# Fitting a minibinder to a DUF306 surface

The target, a DUF306 domain-containing protein from Sulfurovum sp., poses a problem of mixed chemistry. At this site, aromatic and aliphatic side chains lie among charges, hydroxyls and backbone groups. A binder has to match that patchwork while paying for the water it strips from polar atoms. Nothing here is measured: the structures are predictions, and every binding outcome is inferred from them.

Target sequence: MYKHRLLFSFFTILLTQISFAMPQINGNWHIRVIDGMDVRKARAILDFDMNKSKLTGFDGCNRISATLVNFTKQAIYTPNLLSTHMACRTAVHTWTRKRLHETLKESFYIKKETKYGIEGITIKSVHHELFLKKMGRNVKQN

Starting binder: EEDDDDGEEDTEEDLRREDELFEALMAVGSDVEAVFRRAKEFSDEYGLKTRVIRRALKRYHEAQ

The predicted pose of the binder on its target:
Amino acid sequence: MYKHRLLFSFFTILLTQISFAMPQINGNWHIRVIDGMDVRKARAILDFDMNKSKLTGFDGCNRISATLVNFTKQAIYTPNLLSTHMACRTAVHTWTRKRLHETLKESFYIKKETKYGIEGITIKSVHHELFLKKMGRNVKQN
Amino acid sequence: EEDDDDGEEDTEEDLRREDELFEALMAVGSDVEAVFRRAKEFSDEYGLKTRVIRRALKRYHEAQ
């Protein structure tokens, strides 16, 4: 058995362990699809700050915030979801808010994946699936 | 515009189903996809309210 194979294997394992699937979640994400429906017009956004265990965002109608509890490799629950109470502008905004709130309240897991030709993340709860695209640095005014 | 499900009183069946779902999730183990798939199967079979599902998952998560 050659030292090169052991070192390469150890180095590969170390890189894999260090690459941290979770660090790619931080930042601002635009919700593009919910349950197969294009919801880009709702302009809903989630901002993950895993360092502070905090979620903020806009659900299409209201600003939201929650504490993130990461209890397994990929599963998250949000015990303290808070929201403002502004009226929704249109049906797609109302539809988006409702499903996003259900998603966050049910607990969810996150996967990185490419869908619709776009690199992003999928948030999956018991009843819902959301696909999000990372936003650029200056696209959000929150 | 609180669509926070029922927020209503739990029935005896709600409480029983929460316990049953919690036990079923514990039996699945730590595979996150399988846990969520099992919860959906349970919800579809019994017509569980969102708060029942949320509490069972919360208990499952806290037990991990």

The 64-residue binder meets the target mainly through its helices 2 and 3. All mutations are in the binder, and every residue numbered above 64 belongs to the target.

## Helix 2 and the surface around target Val126

Q: What happens on mutating Phe36 to Glu?

A: Predicted affinity falls steeply from that of the starting design. Phe36, in helix 2, lies against target Ser107, Phe108, Tyr109, Ser125 and Val126, whereas the mutant cannot be placed reliably. A carboxylate probably makes a poor substitute for a ring on this partly hydrophobic patch.

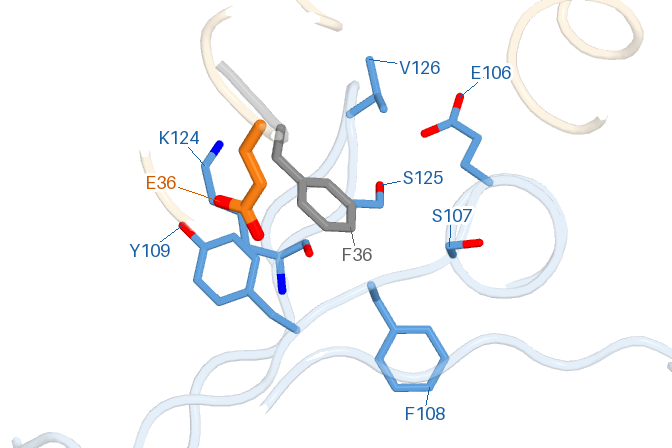
Phe36 to Glu, laid onto the earlier pose, with the old side chain gray, the new one orange and target residues including Phe108, Tyr109 and Val126 blue. Dashes in these pictures mark polar contacts in a single prediction; the description keeps to bonds found in a majority of the models.

Q: How does Lys40 to Ile fare together with Gln64 to Glu?

A: It scores below the starting design. Lys40 rests on target Val126, and the terminal Gln64 grazes Thr72. Isoleucine might seem a natural partner for valine, but the mutant's position is uncertain, so contacts cannot explain the loss.

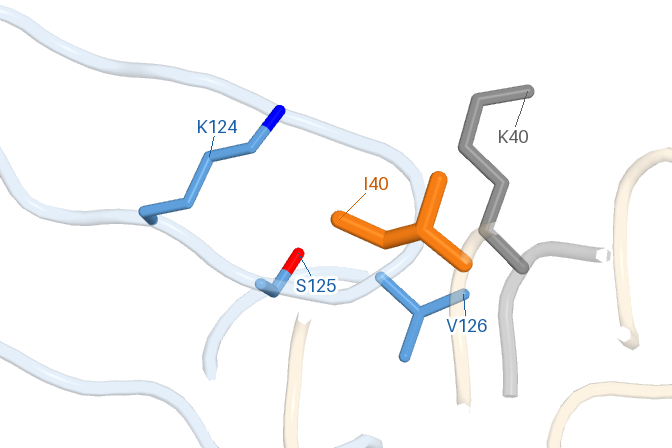
Lys40 to Ile, beside target Lys124, Ser125 and Val126.

Q: What about Phe36 to Trp?

A: This is a predicted loss against the start. No dependable binding mode replaces the contacts of Phe36. Aromatic character alone seems insufficient, perhaps because the larger indole fits the patch poorly.

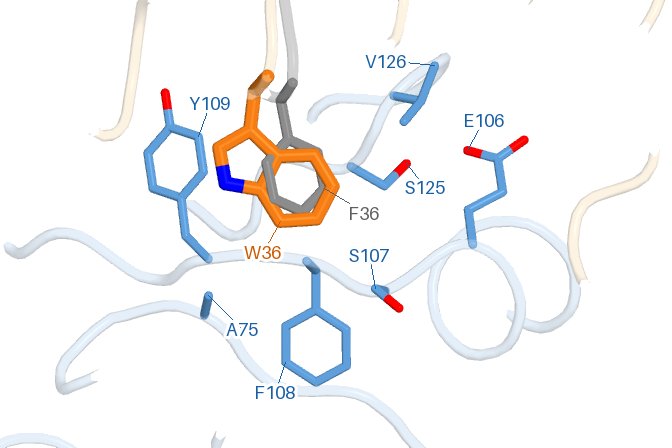
Phe36 to Trp, with target Phe108, Tyr109 and Val126.

Q: And Phe36 to Trp combined with Lys40 to Phe?

A: The pair also scores below the start. Both original side chains touch target Val126, and with two bulky replacements the pose is unresolved. The added ring does not rescue the tryptophan design.

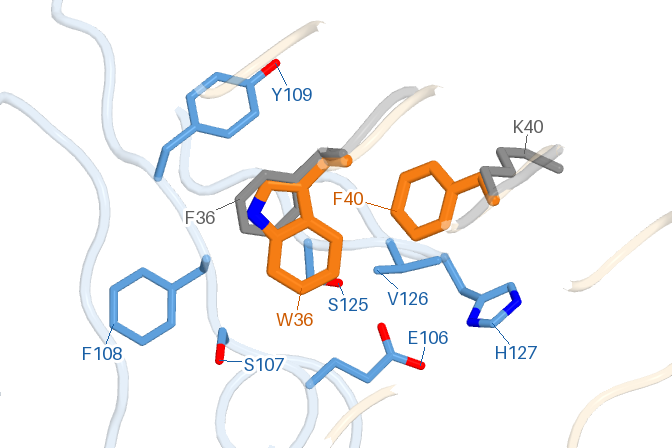
Phe36 to Trp and Lys40 to Phe, laid onto the earlier pose near target Tyr109, Val126 and His127.

Q: What follows from Phe36 to Ile with Arg54 to Trp?

A: Predicted affinity falls relative to the start. The mutant gives up both the phenyl ring and the helix 3 arginine that leans on target Lys105, and it has no convincing placement. Branched isoleucine may imitate a flat ring badly, though either mutation could be responsible.

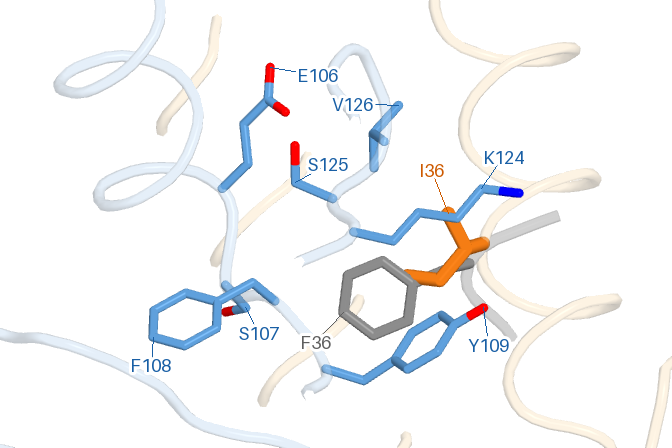
Phe36 to Ile, with target Ser107, Tyr109 and Val126.

Q: How do Val32 to Ile and Phe36 to Gly compare with the start?

A: They bring a large predicted loss. Val32 and Phe36 both contact target Tyr109, while the mutant's contacts cannot be trusted. Glycine removes the whole side chain, which one extra carbon a helical turn away is unlikely to offset.

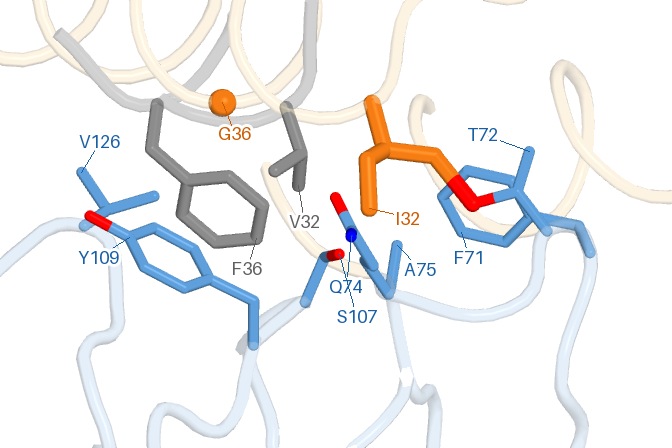
Phe36 to Gly and Val32 to Ile, near target Phe71, Tyr109 and Val126.

Q: What do Asp4 to Gln and Ser43 to Asn do?

A: Predicted affinity is about level, so the start remains the best design so far. Loop position 4 has no lasting contact either way. Ser43 hydrogen-bonds to target His127, whereas Asn43 lies against Val126. Binder Thr50 and Arg54 gain contact with Glu106, but Phe36 and Ala39 lose Val126, and these shifts may cancel.

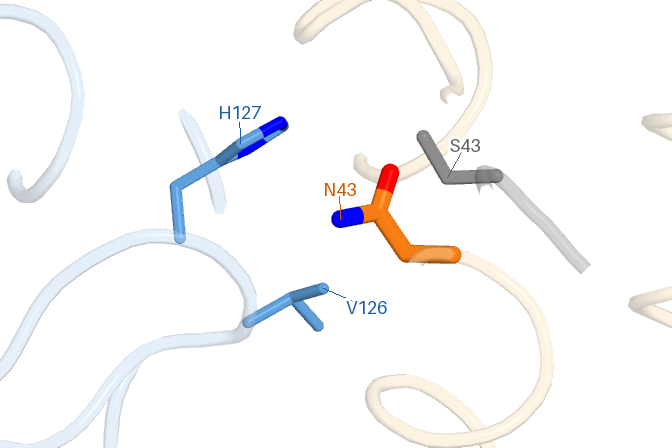
Ser43 to Asn, beside target Val126 and His127.

## Helix 3 and the target's aromatic loop

Q: What is the effect of Glu2 to Ile with His61 to Arg?

A: Predicted affinity rises, and both mutations are carried forward. His61 touches target Phe71; Arg61 reaches Tyr77 as well, and binder Tyr60 joins in on Phe71. Arginine's flat, charged tip often suits aromatic rings, which may help here. Position 2 trades glancing contacts with His85 and Lys105 for equally faint ones with Leu81 and Lys105, and its share of the gain is unknown.

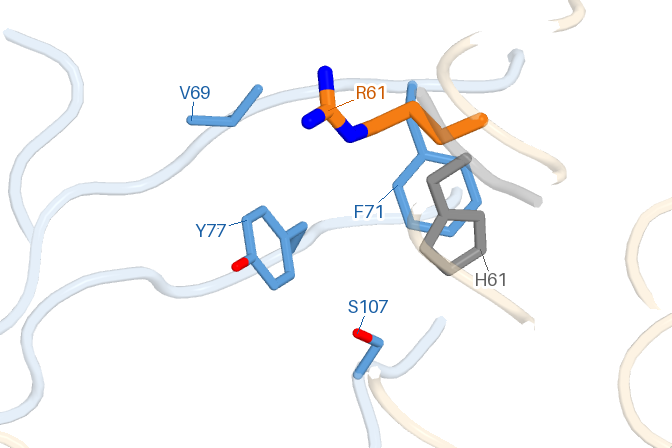
His61 to Arg, with target Phe71, Tyr77 and Ser107.

## Helix 2 and the N-terminal loop

Q: On this new background, what comes of Asp4 to Gly and Phe36 to Tyr?

A: The mutant scores far below the best design so far. Position 4 only brushes target Lys105, before and after. Tyr36 keeps most of phenylalanine's contacts, loses one that this background makes with Phe71, and hydrogen-bonds to the Phe108 backbone. Burying the hydroxyl may cost more than that bond repays, or glycine may loosen the loop; the contacts do not settle it.

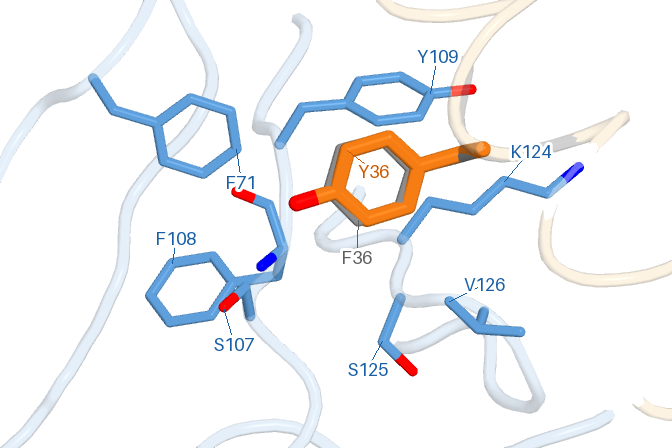
Phe36 to Tyr, with target Phe71, Phe108 and Tyr109.

Q: How does Ser43 to Leu fare?

A: It gives a predicted gain and is kept. Serine's hydrogen bond to target His127 gives way to leucine packing against both Val126 and His127, while binder Arg54 picks up Glu106. Since asparagine also reaches Val126 without a gain, nonpolar coverage of both residues is a plausible reason.

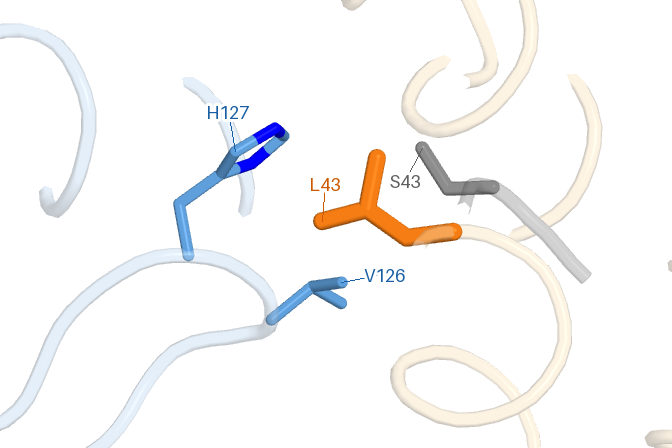
Ser43 to Leu, beside target Val126 and His127.

Q: What happens with Ile2 to Arg and Leu43 to Tyr?

A: Predicted affinity falls sharply. In the best design so far, Ile2 lies along target Lys98, His101 and Glu102; Arg2 merely skims Lys98, possibly through charge repulsion. Tyr43 retains His127 but loses Val126. Either change could outweigh the new contact between binder Thr50 and His127.

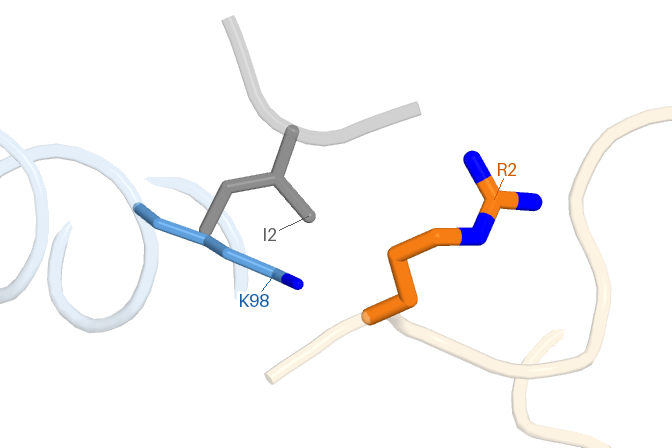
Ile2 to Arg near target Lys98, with the old binder laid onto the new pose.

Q: What about Leu43 to Lys with Arg54 to Ser?

A: The predicted loss is large. Lys43 still touches target Val126 and His127, but brings a charge to them. Ser54 hydrogen-bonds to the Lys105 backbone in place of arginine's packing against Lys105 and Glu106. Binder Val32 also loses Gln74, and Phe36 loses Val126. Both the new charge and the thinner packing may contribute.

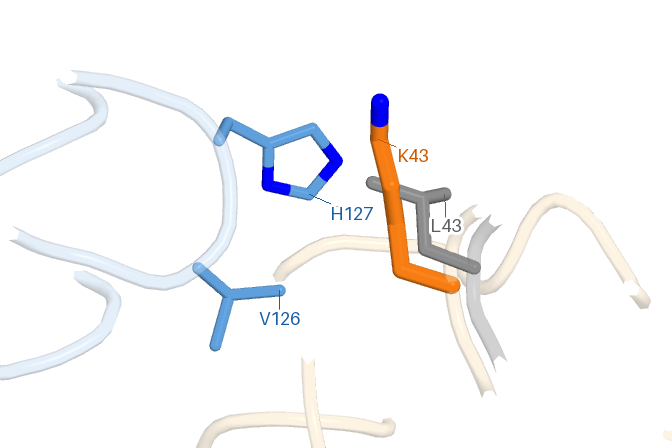
Leu43 to Lys, beside target Val126 and His127.

Q: Where do Ile2 to Lys and Glu33 to Gln leave the design?

A: It scores far below the best design so far. Glu33 touches target Tyr109 and forms a salt bridge with Lys111, which neutral glutamine cannot reproduce. Lysine also puts positive charge where Ile2 meets Lys98. Both are plausible costs, but the mutant has no reliable pose to check them against.

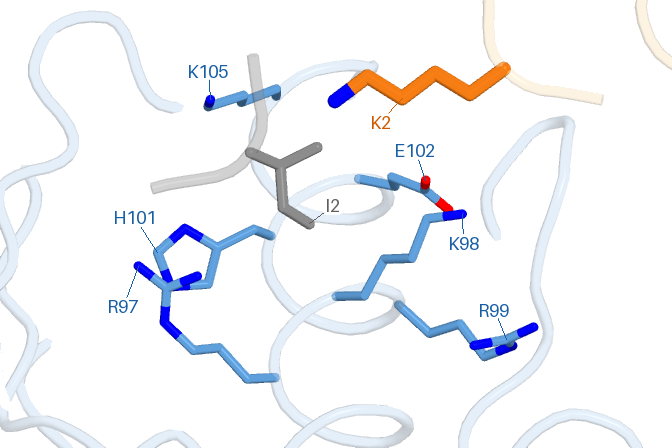
Ile2 to Lys, laid onto the earlier pose near target Lys98, His101 and Glu102.

## Both helices around target Glu106 and Ser107

Q: What does Thr50 to Tyr change?

A: Predicted affinity holds roughly steady, and the mutation is not kept. Thr50, in helix 3, hardly reaches target Glu106 and His127. Tyr50 hydrogen-bonds to Glu102 and His128 and rests against Glu102 and His127, while binder Ile53 gains Glu106. Why the added contacts bring no benefit is unclear.

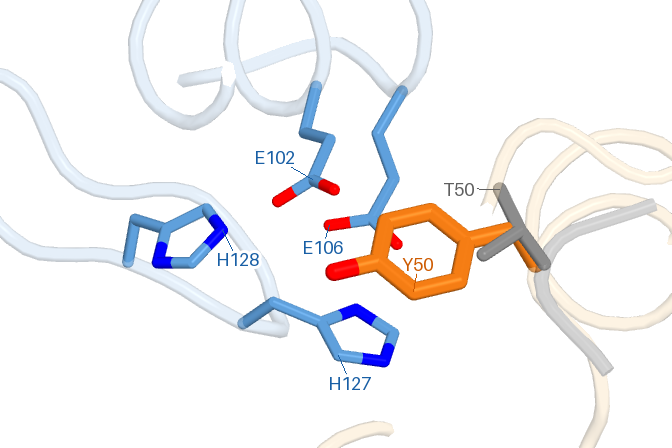
Thr50 to Tyr, with target Glu102, Glu106, His127 and His128.

Q: What results from Phe36 to Tyr with Leu43 to Ser?

A: Predicted affinity falls far below that of the best design so far. Two side chains that cover target Val126 are replaced, and no clear binding mode remains. Serine undoes an earlier gain, so tyrosine's own effect is again not isolated.

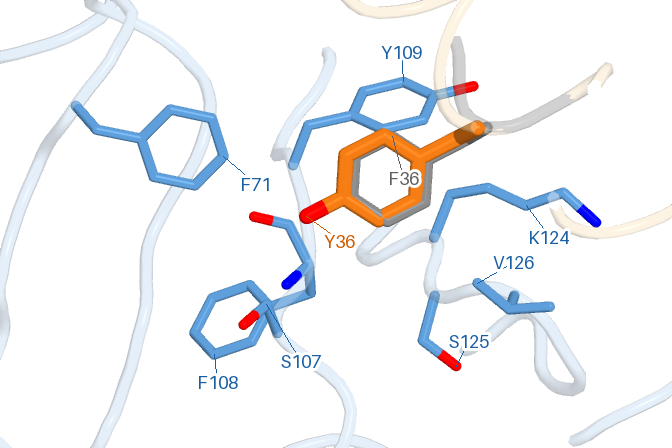
Phe36 to Tyr, with target Ser107, Phe108, Tyr109 and Val126.

Q: How do Asp3 to Glu and Leu57 to Gln fare?

A: The mutant scores above the best design so far, and both mutations are kept. Leu57, in helix 3, only grazes target Glu106 and Val126; Gln57 settles against Ser107 and hydrogen-bonds to its backbone. Glu3 brushes Lys105, where Asp3 has no steady partner.

Elsewhere, binder Leu48 gains a backbone hydrogen bond to His127, Ile2 meets Lys105 and Ile53 meets Glu106, while Val32 loses Ala75 and Arg54 loses Glu106. Pairing an amide with target backbone is a likely benefit, though the two mutations are never tested apart.

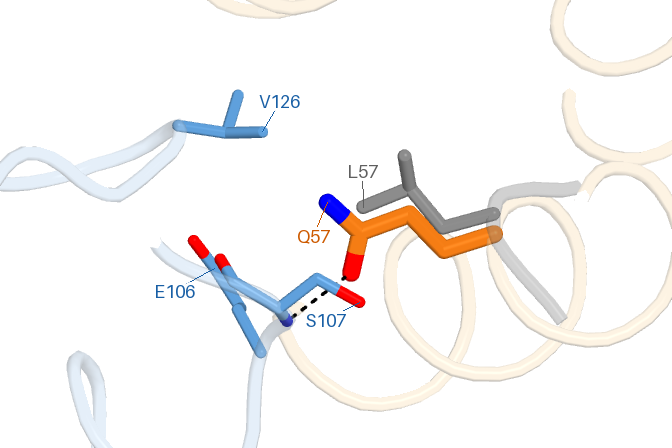
Leu57 to Gln, with target Glu106, Ser107 and Val126.

## The whole interface

The best design overall carries Glu2 to Ile, Asp3 to Glu, Ser43 to Leu, Leu57 to Gln and His61 to Arg. It scores far above the start, with a confidently predicted interface.

Final binder: EIEDDDGEEDTEEDLRREDELFEALMAVGSDVEAVFRRAKEFLDEYGLKTRVIRRAQKRYREAQ

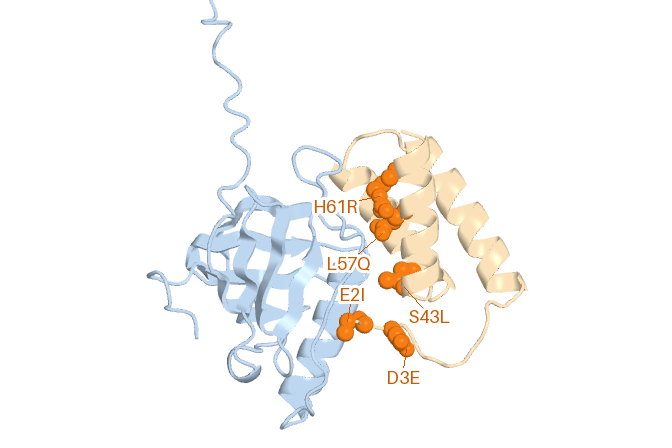
The final complex, with the target pale blue, the binder pale orange and side chains that differ from the start as orange spheres.

The predictions favor phenylalanine at binder position 36, against target residues 107 to 109, Ser125 and Val126. Binder Ala39, Leu43 and Ile53 add nonpolar contact around Val126, with Leu43 the only gain traced to a single mutation. Val32 and Glu33 meet Tyr109, and the acid pairs with Lys111.

Along helix 3, the favored design uses long polar side chains: Arg54 at the Thr78 and Lys105 backbone, Gln57 at Ser107, and Arg61 across Phe71 and Tyr77. Nonpolar Ile2 lies against Leu81 and Lys105, although its partners vary between models.

The predictions argue against replacing Phe36, even with another aromatic residue. More tentatively, since the evidence comes from paired mutations, they disfavor positive charge at position 2, lysine or tyrosine at 43, and giving up Glu33, Lys40 or Arg54. Extra hydrogen bonds alone do not ensure a predicted gain.